The target is a DUF4387 domain-containing protein.

Target sequence: MTTTKLSELAKTIRSKNAGTDKITFDIIFREQETYDRVKKSGVLSRERVCAILGLPERRLTDFVEYDPAFAIKFTISRVRPSGSPGDPDIFGAQQYAPFLDVKVPL

Starting minibinder sequence: SIDLNIDVSGFSRRERRELERALKREVRKLKRRVEYWERLVERAEAEEGPESERAKELRRELEKVQKPRRELLWFMILNGFNVKDVF

Predicted complex (target, then binder):
Amino acid sequence: MTTTKLSELAKTIRSKNAGTDKITFDIIFREQETYDRVKKSGVLSRERVCAILGLPERRLTDFVEYDPAFAIKFTISRVRPSGSPGDPDIFGAQQYAPFLDVKVPL
Amino acid sequence: SIDLNIDVSGFSRRERRELERALKREVRKLKRRVEYWERLVERAEAEEGPESERAKELRRELEKVQKPRRELLWFMILNGFNVKDVF
């Protein structure tokens, strides 16, 4: 089975704080064909994004596919508030890393 | 037209709200233009076929409006503006 890494298909893969208690992820594609292919593959379904992050589904507080923008946006609740003691990523900017190597079927 | 190279990190809450209103107005304006061209494409595809020269020409015109709208949406998404009410 031939696959391609998500990082090679996406225009943007990022994460960022949403207030103090949530982290938002954006995965954006440049072209409709690539976006449609990734959606059809199921590698970024609600269930799969939780599995990739190692989180129960109740931590996924929002999941939206913005078709006109070729974008998938989803939000998780934090265990600890941003900037609290023991927070290794106070801006939530490093949380996207598990998505870089997600394999997408051709 | 709105300058998409604007760095909004230093904006006050008021400046940010004003920019968001301007962005939403432009996205809604472009959405209406997209809908206009989509209807023309749909009609041409139904009457002449999706691979007709007329349908191809109209799809090129549609993309000229879809692309700027998509770029505005990308800017809004990446800068944390609310996009749900402008689709």

Nothing here is measured experimentally: all structures and binding outcomes are computational predictions.

What happens to affinity when the starting binder, our first template, takes tryptophan in place of Arg70 and glutamate in place of Leu78? Predicted affinity falls sharply. Both positions lie in the binder's second helix. In the template, Arg70 rests against the target's Ala69 and Phe70, while Leu78 touches its Arg14 and Ile28 and makes a backbone hydrogen bond to Arg14. The variant cannot be placed reliably on the target, and the loss cannot be assigned to either replacement alone.

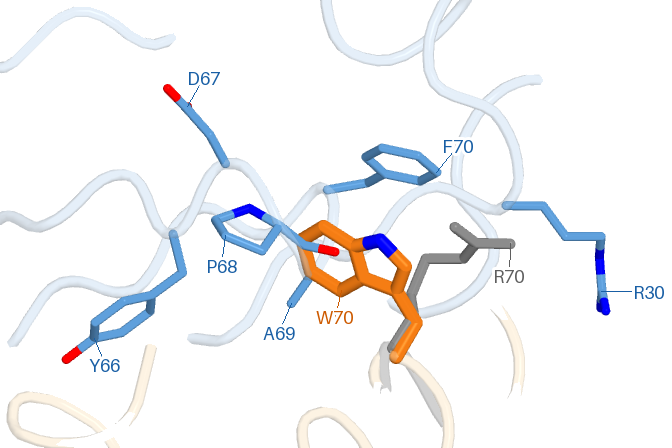
Tryptophan (orange) in place of Arg70 (gray), overlaid on the template's pose, with target Arg30 and Tyr66 through Phe70 (blue). Throughout, dashed lines are the polar contacts of just the one model drawn; the discussion ignores those that don't recur across predictions.

Is the variant with lysine in place of Arg59 worse at binding the target than the template? No, it is predicted to be about equivalent. This second-helix position keeps its positive charge, and neither side chain has a lasting contact with the target. The starting design remains the template.

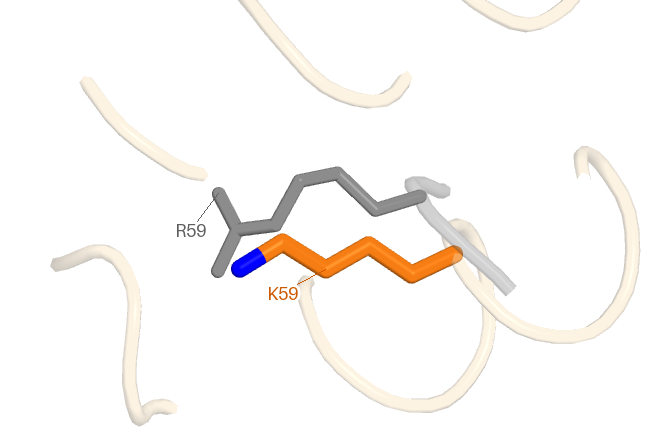
Lysine in place of Arg59, with no target residue near enough to draw.

True or false: glutamine in place of Ile6, with tyrosine in place of Leu72, would cost the binder some of its binding? False; it gains predicted binding. Position 6 is in a loop and position 72 in the second helix. Neither steadily touches the target before or after, so the contacts do not explain the gain. Both replacements are carried into the new template.

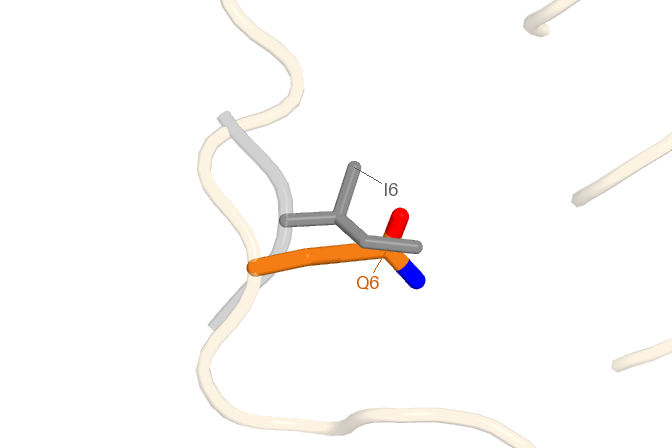
Glutamine in place of Ile6, with no target residue close by.

Does binding survive intact with glutamine in place of Ile77? No, it is predicted to weaken greatly. In the template, this second-helix isoleucine lies against the target's Tyr66, whereas the variant has no dependable bound arrangement. A branched hydrocarbon suits the surface of an aromatic ring, and a polar amide is probably a poor substitute. Ile77 stays.

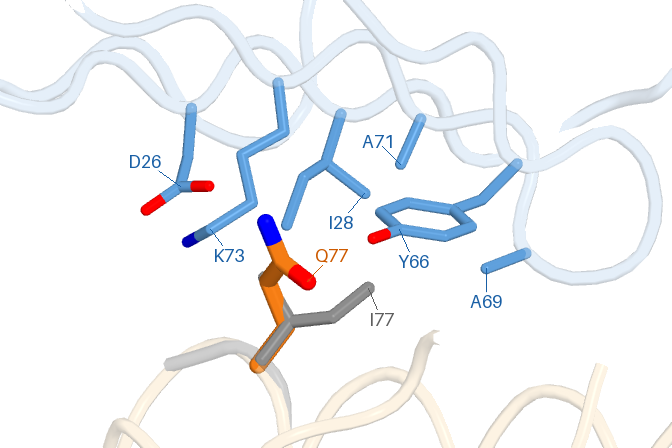
Glutamine in place of Ile77, overlaid on the template's pose, near target Asp26, Ile28, Tyr66 and Lys73.

Where does the variant with aspartate in place of Ile77 stand relative to the template? Far behind in predicted binding. The side chain that meets the target's Tyr66 becomes short and negatively charged, and the binder's placement is again uncertain. Taking a charge out of water is costly, and the two variants together suggest that this position needs nonpolar packing. The template is unchanged.

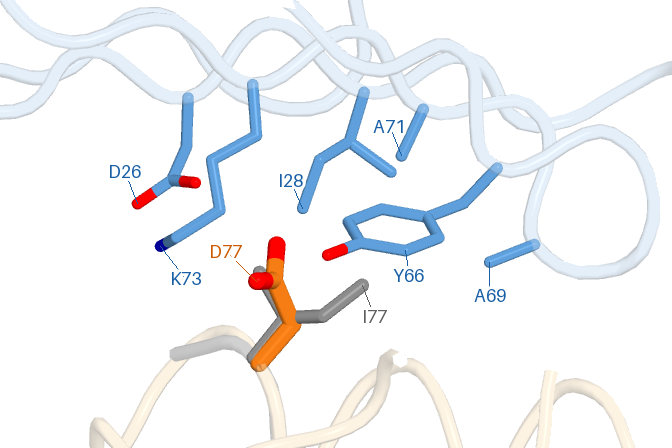
Aspartate in place of Ile77, overlaid on the template's pose, near target Asp26, Ile28, Tyr66 and Lys73.

Could you check whether arginine in place of Glu38, with valine in place of Lys84, gives the target a stronger partner? Yes, a stronger one is predicted. Position 38, in the first helix, has no steady target contact either way. The binder's loop residue Lys84 forms a salt bridge with the target's Asp62 and leans on its Tyr66; valine gives up the bridge and only grazes the ring. The bridge thus appears dispensable, but these contacts do not account for the gain, and neither replacement can claim it alone. Both join the template.

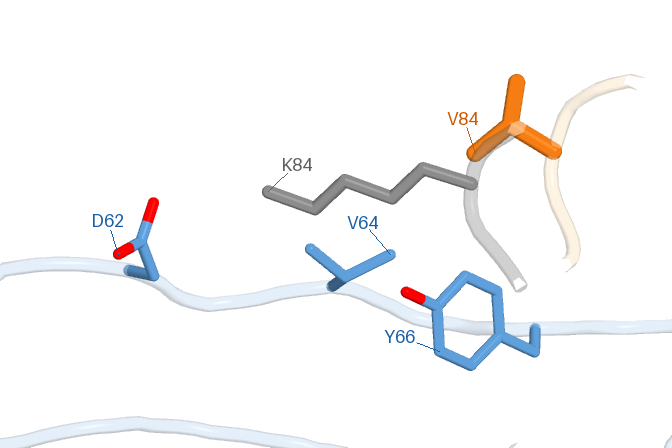
Valine in place of Lys84, beside target Asp62, Val64 and Tyr66.

What does arginine in place of Trp74 do to affinity for the target? It lowers predicted affinity steeply. From the second helix, Trp74 nestles against the target's Lys11, Ile28, Arg30 and Ala69 and hydrogen-bonds to the backbone of Ala69. With arginine, no trustworthy complex emerges. Losing the broad ring probably costs packing, and a positive charge may be less welcome beside the target's lysine and arginine. Trp74 is retained.

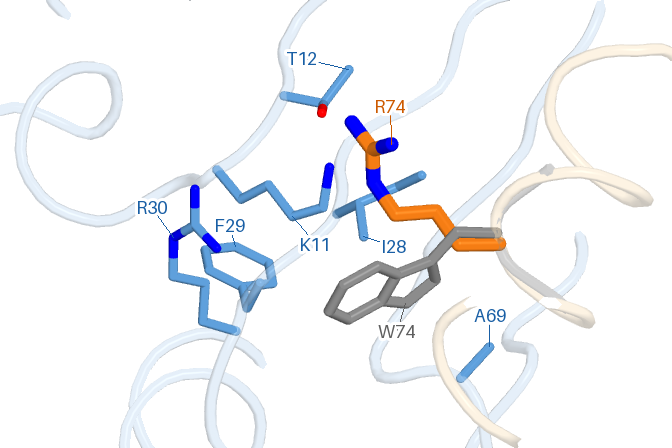
Arginine in place of Trp74, overlaid on the template's pose, among target Lys11, Ile28, Arg30 and Ala69.

Is the variant with glutamine in place of Leu78 and isoleucine in place of Val83 worse at binding than the template? Yes, it is predicted to be much worse. In this template, Leu78 touches the target's Arg14, Asp26 and Ile28, and the loop residue Val83 meets its Tyr66. The variant's position on the target is unresolved. Added polarity at 78 or added bulk at 83 could be responsible, and neither replacement is kept.

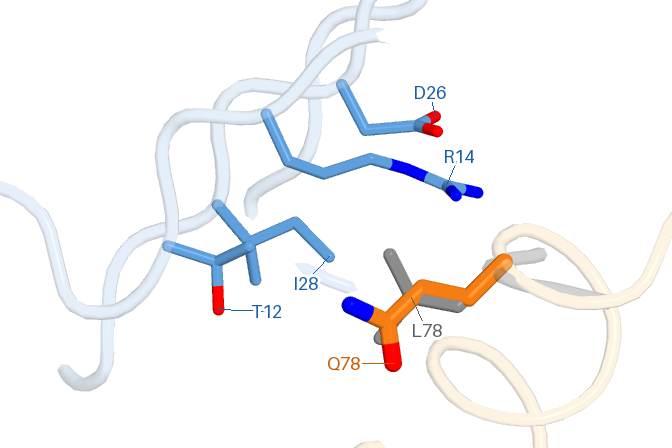
Glutamine in place of Leu78, overlaid on the template's pose, facing target Thr12, Arg14, Asp26 and Ile28.

Does binding come through intact with tryptophan in place of Ile77 and glutamate in place of Leu78? No, modelled binding weakens severely. The template's Ile77 touches the target's Tyr66 and makes a backbone hydrogen bond to its Lys73, while Leu78 lies against its Arg14, Asp26 and Ile28. The new contacts cannot be read with confidence. Tryptophan may crowd its site, and glutamate may be repelled by Asp26. The template stands.

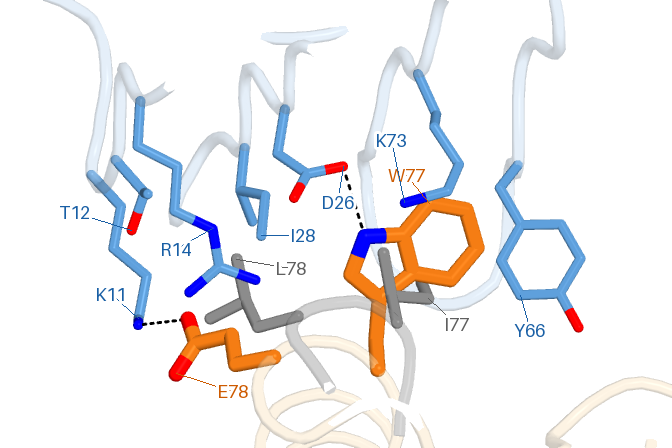
Tryptophan in place of Ile77 and glutamate in place of Leu78, with target Arg14, Asp26, Ile28, Tyr66 and Lys73.

Where would you rank the variant with glutamate in place of Arg17 and tyrosine in place of Leu23? Far behind the template in computed binding, so it is set aside. Neither first-helix position holds a steady contact with the target in either design, which leaves the loss unexplained by contacts. One possibility is that the reversed charge or the larger ring disturbs the binder's own fold.

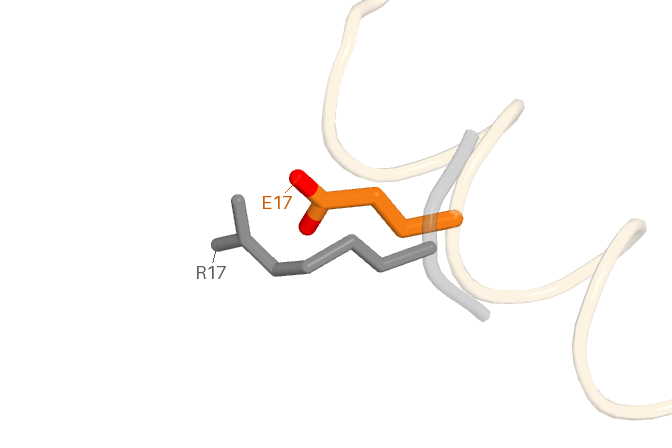
Glutamate in place of Arg17, with no target residue within drawing range.

Does arginine in place of Trp74, together with valine in place of Phe87, give the target a stronger partner? No, a roughly equivalent one is predicted, and the template stays. Arg74 keeps the contact with the target's Ile28 and the hydrogen bond to the Ala69 backbone, and adds one to the Phe29 backbone, but loses tryptophan's packing against Lys11, Arg30 and Ala69. At the binder's terminal loop, Phe87 touches the target's Tyr66 and Pro68, while Val87 here reaches only Tyr66. The binder's Leu73 also loses touch with Ala69. Since arginine alone fares so poorly on the same template, valine appears to compensate, though the contacts do not show how.

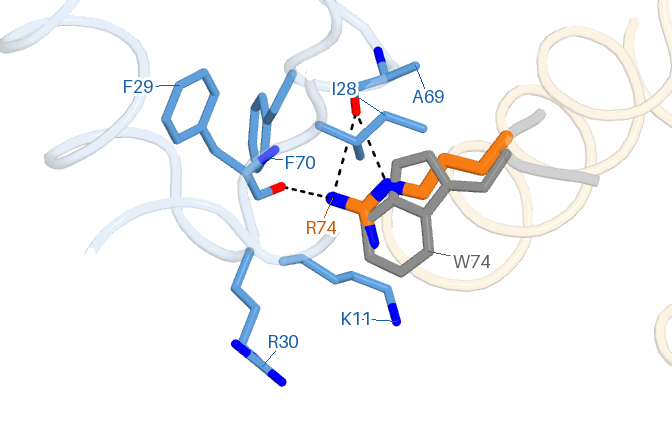
Arginine in place of Trp74, among target Lys11, Ile28, Phe29, Arg30, Ala69 and Phe70.

Can you tell what isoleucine in place of Leu73 and glutamine in place of Leu78 do to affinity? They lower it greatly in the prediction. The template's Leu73, in the second helix, sits against the target's Pro68 and Ala69, and Leu78 against its Arg14, Asp26 and Ile28. The variant finds no reliable seat on the target. Isoleucine branches nearer the backbone and may fit differently, but glutamine at 78 could equally be the cause. Both leucines remain.

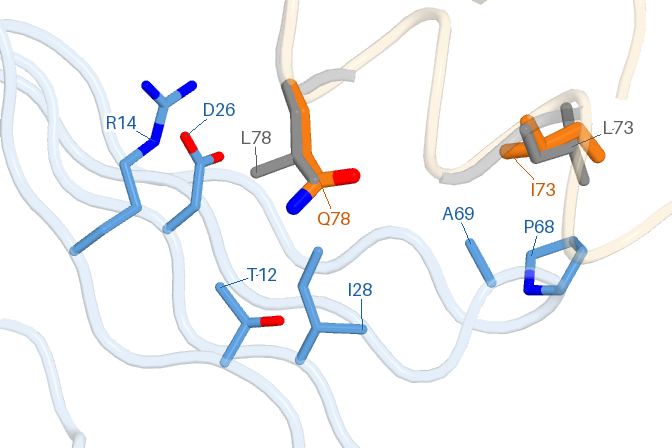
Glutamine in place of Leu78 and isoleucine in place of Leu73, overlaid on the template's pose, with target Arg14, Ile28, Pro68 and Ala69.

Is binding worse with tyrosine in place of Leu78 and phenylalanine in place of Val83? Yes, it is computed to be far worse. Two compact side chains, one against the target's Arg14, Asp26 and Ile28 and the other against its Tyr66, become large rings. Crowding is plausible at either site, although the bound geometry is too uncertain to show it. Neither replacement goes forward.

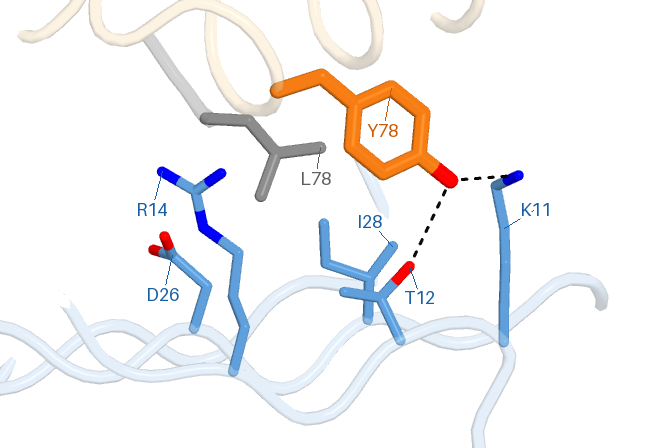
Tyrosine in place of Leu78, near target Lys11, Thr12, Arg14, Asp26 and Ile28.

True or false: tyrosine in place of Trp74, with glutamine in place of Leu78, would cost the binder some of its binding? True, much of the predicted binding is lost. In the template, both residues touch the target's Ile28, and Trp74 also hydrogen-bonds to its Ala69 backbone. A smaller ring and a polar amide may cover Ile28 less well, but the variant yields no credible placement in which to check this. The template holds.

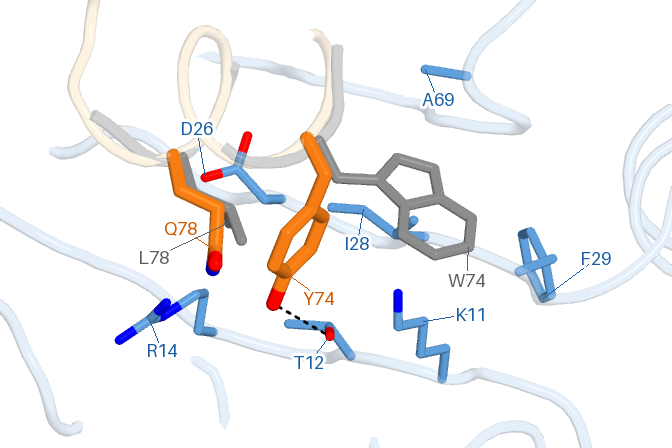
Glutamine in place of Leu78 and tyrosine in place of Trp74, with target Lys11, Arg14, Asp26, Ile28 and Ala69.

Does binding survive serine in place of Leu78 and tryptophan in place of Phe87 intact? No, it is expected to weaken a great deal. Serine is probably too small and polar to reproduce leucine's packing against the target's Arg14, Asp26 and Ile28, while tryptophan adds bulk where Phe87 meets its Tyr66 and Pro68. How this variant would sit is unclear, and the two effects cannot be separated. Both replacements are dropped.

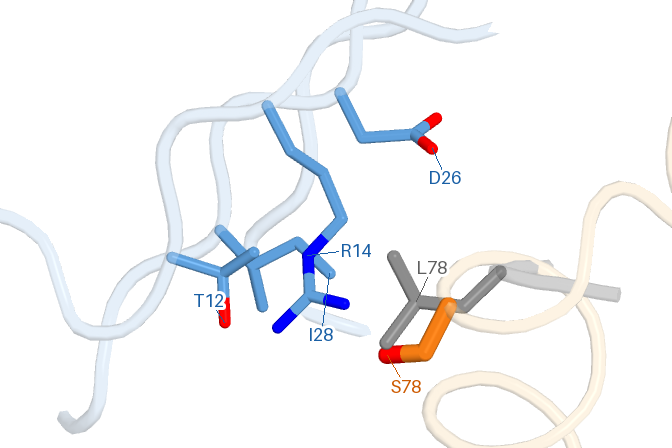
Serine in place of Leu78, facing target Thr12, Arg14, Asp26 and Ile28.

Where does the variant with tyrosine in place of Phe87 stand relative to the template? Far behind in modelled binding. Both rings lie against the target's Tyr66 and Pro68, so the contacts offer no explanation. The only chemical difference is a hydroxyl group, whose extra length or need for a hydrogen-bond partner may suit this spot poorly. Tyrosine is not adopted.

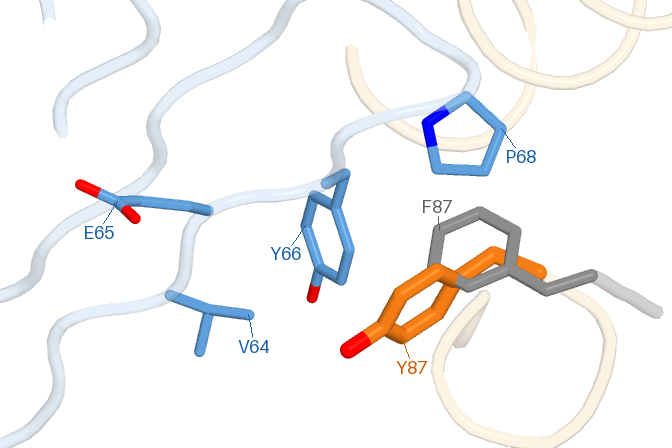
Tyrosine in place of Phe87, beside target Val64, Glu65, Tyr66 and Pro68.

Could you check whether valine in place of Phe87, on its own, gives the target a stronger partner? Yes, it is predicted to be stronger, and it becomes the template. With Trp74 present, valine touches the target's Tyr66 and Pro68 as phenylalanine does, although the backbone hydrogen bond from the binder's Ile77 to the target's Lys73 disappears. No added contact explains the gain; a compact nonpolar side chain may simply settle more easily here.

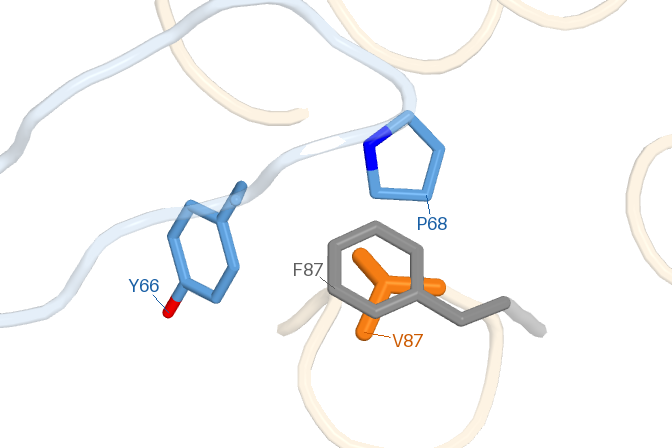
Valine in place of Phe87, beside target Tyr66 and Pro68.

What does lysine in place of Leu78 do to affinity for the target? It lowers computed affinity by a wide margin. The backbone hydrogen bond to the target's Arg14 persists, but the packing against its Arg14, Asp26 and Ile28 is gone, and lysine forms no salt bridge with Asp26 in return. This single replacement suggests that leucine's nonpolar side chain supplies something the backbone bond cannot. Leu78 stays.

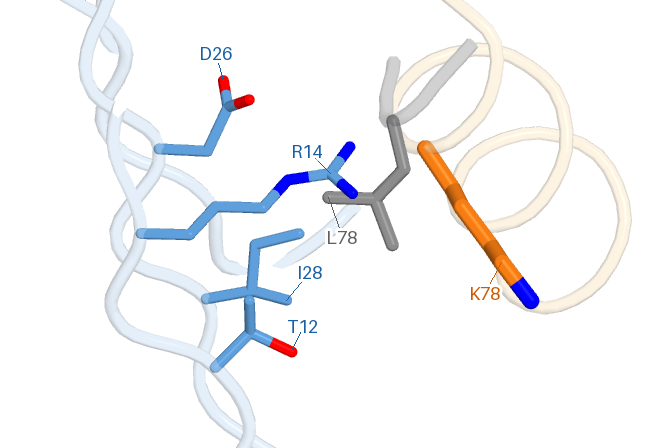
Lysine in place of Leu78, facing target Thr12, Arg14, Asp26 and Ile28.

Is the variant with only tyrosine in place of Leu78 worse at binding than the template? Yes, it is predicted to be worse, though by less than the lysine variant. Tyrosine preserves both the backbone hydrogen bond and the packing with the target's Arg14, but loses its Asp26 and Ile28. The ring seems to do only part of leucine's job, and the template is kept.

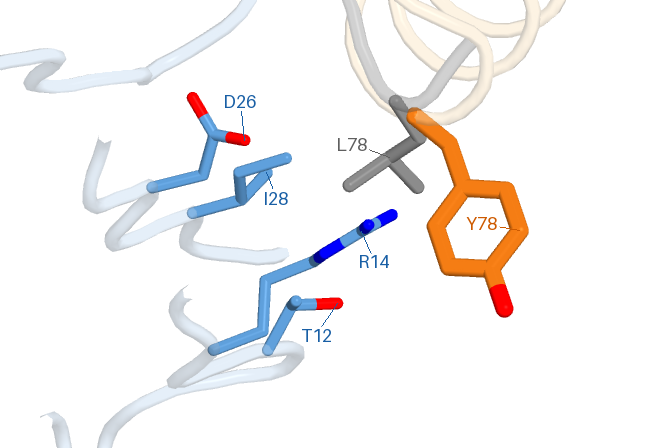
Tyrosine in place of Leu78, facing target Thr12, Arg14, Asp26 and Ile28.

The best design overall carries glutamine in place of Ile6, arginine in place of Glu38, tyrosine in place of Leu72, and valine in place of both Lys84 and Phe87. It ranks far above the start in predicted binding, and its interface is modelled with confidence.

Final sequence: SIDLNQDVSGFSRRERRELERALKREVRKLKRRVEYWRRLVERAEAEEGPESERAKELRRELEKVQKPRREYLWFMILNGFNVVDVV

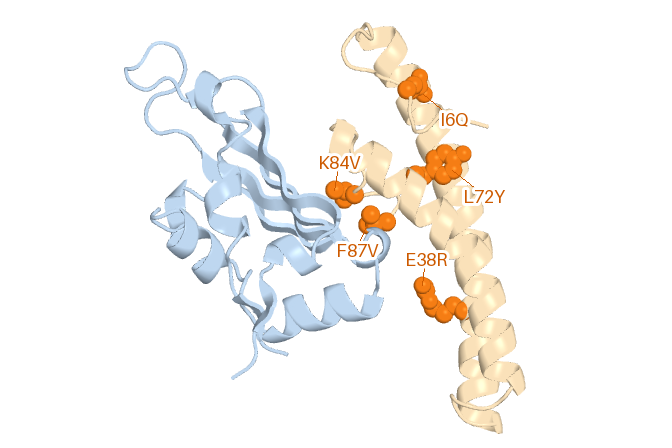
The whole final complex, with the target pale blue, the binder pale orange and side chains that differ from the start as orange spheres.

The predictions favor a binder that presents a largely nonpolar face from its second helix. Leucine is preferred at 78, covering the target's Arg14, Asp26 and Ile28 and making a backbone hydrogen bond to Arg14. Isoleucine is preferred at 77, against the target's Tyr66. Tryptophan at 74 spans the target's Lys11, Ile28, Arg30 and Ala69 and bonds to the Ala69 backbone. The binder's Arg69, Arg70 and Leu73 extend this face over the target's Pro68 to Phe70, although no variant isolates their contributions. In the terminal loop, Val83 meets the target's Tyr66, and a small nonpolar valine is favored at 87 against Tyr66 and Pro68. A salt bridge from position 84 appears unnecessary.

The predictions argue against glutamine or aspartate at 77, tyrosine at 87, and lysine or tyrosine at 78; every paired variant that gives up Leu78 also falls far behind. Arginine at 74 is tolerated alongside Val87, but even there the predictions favor tryptophan.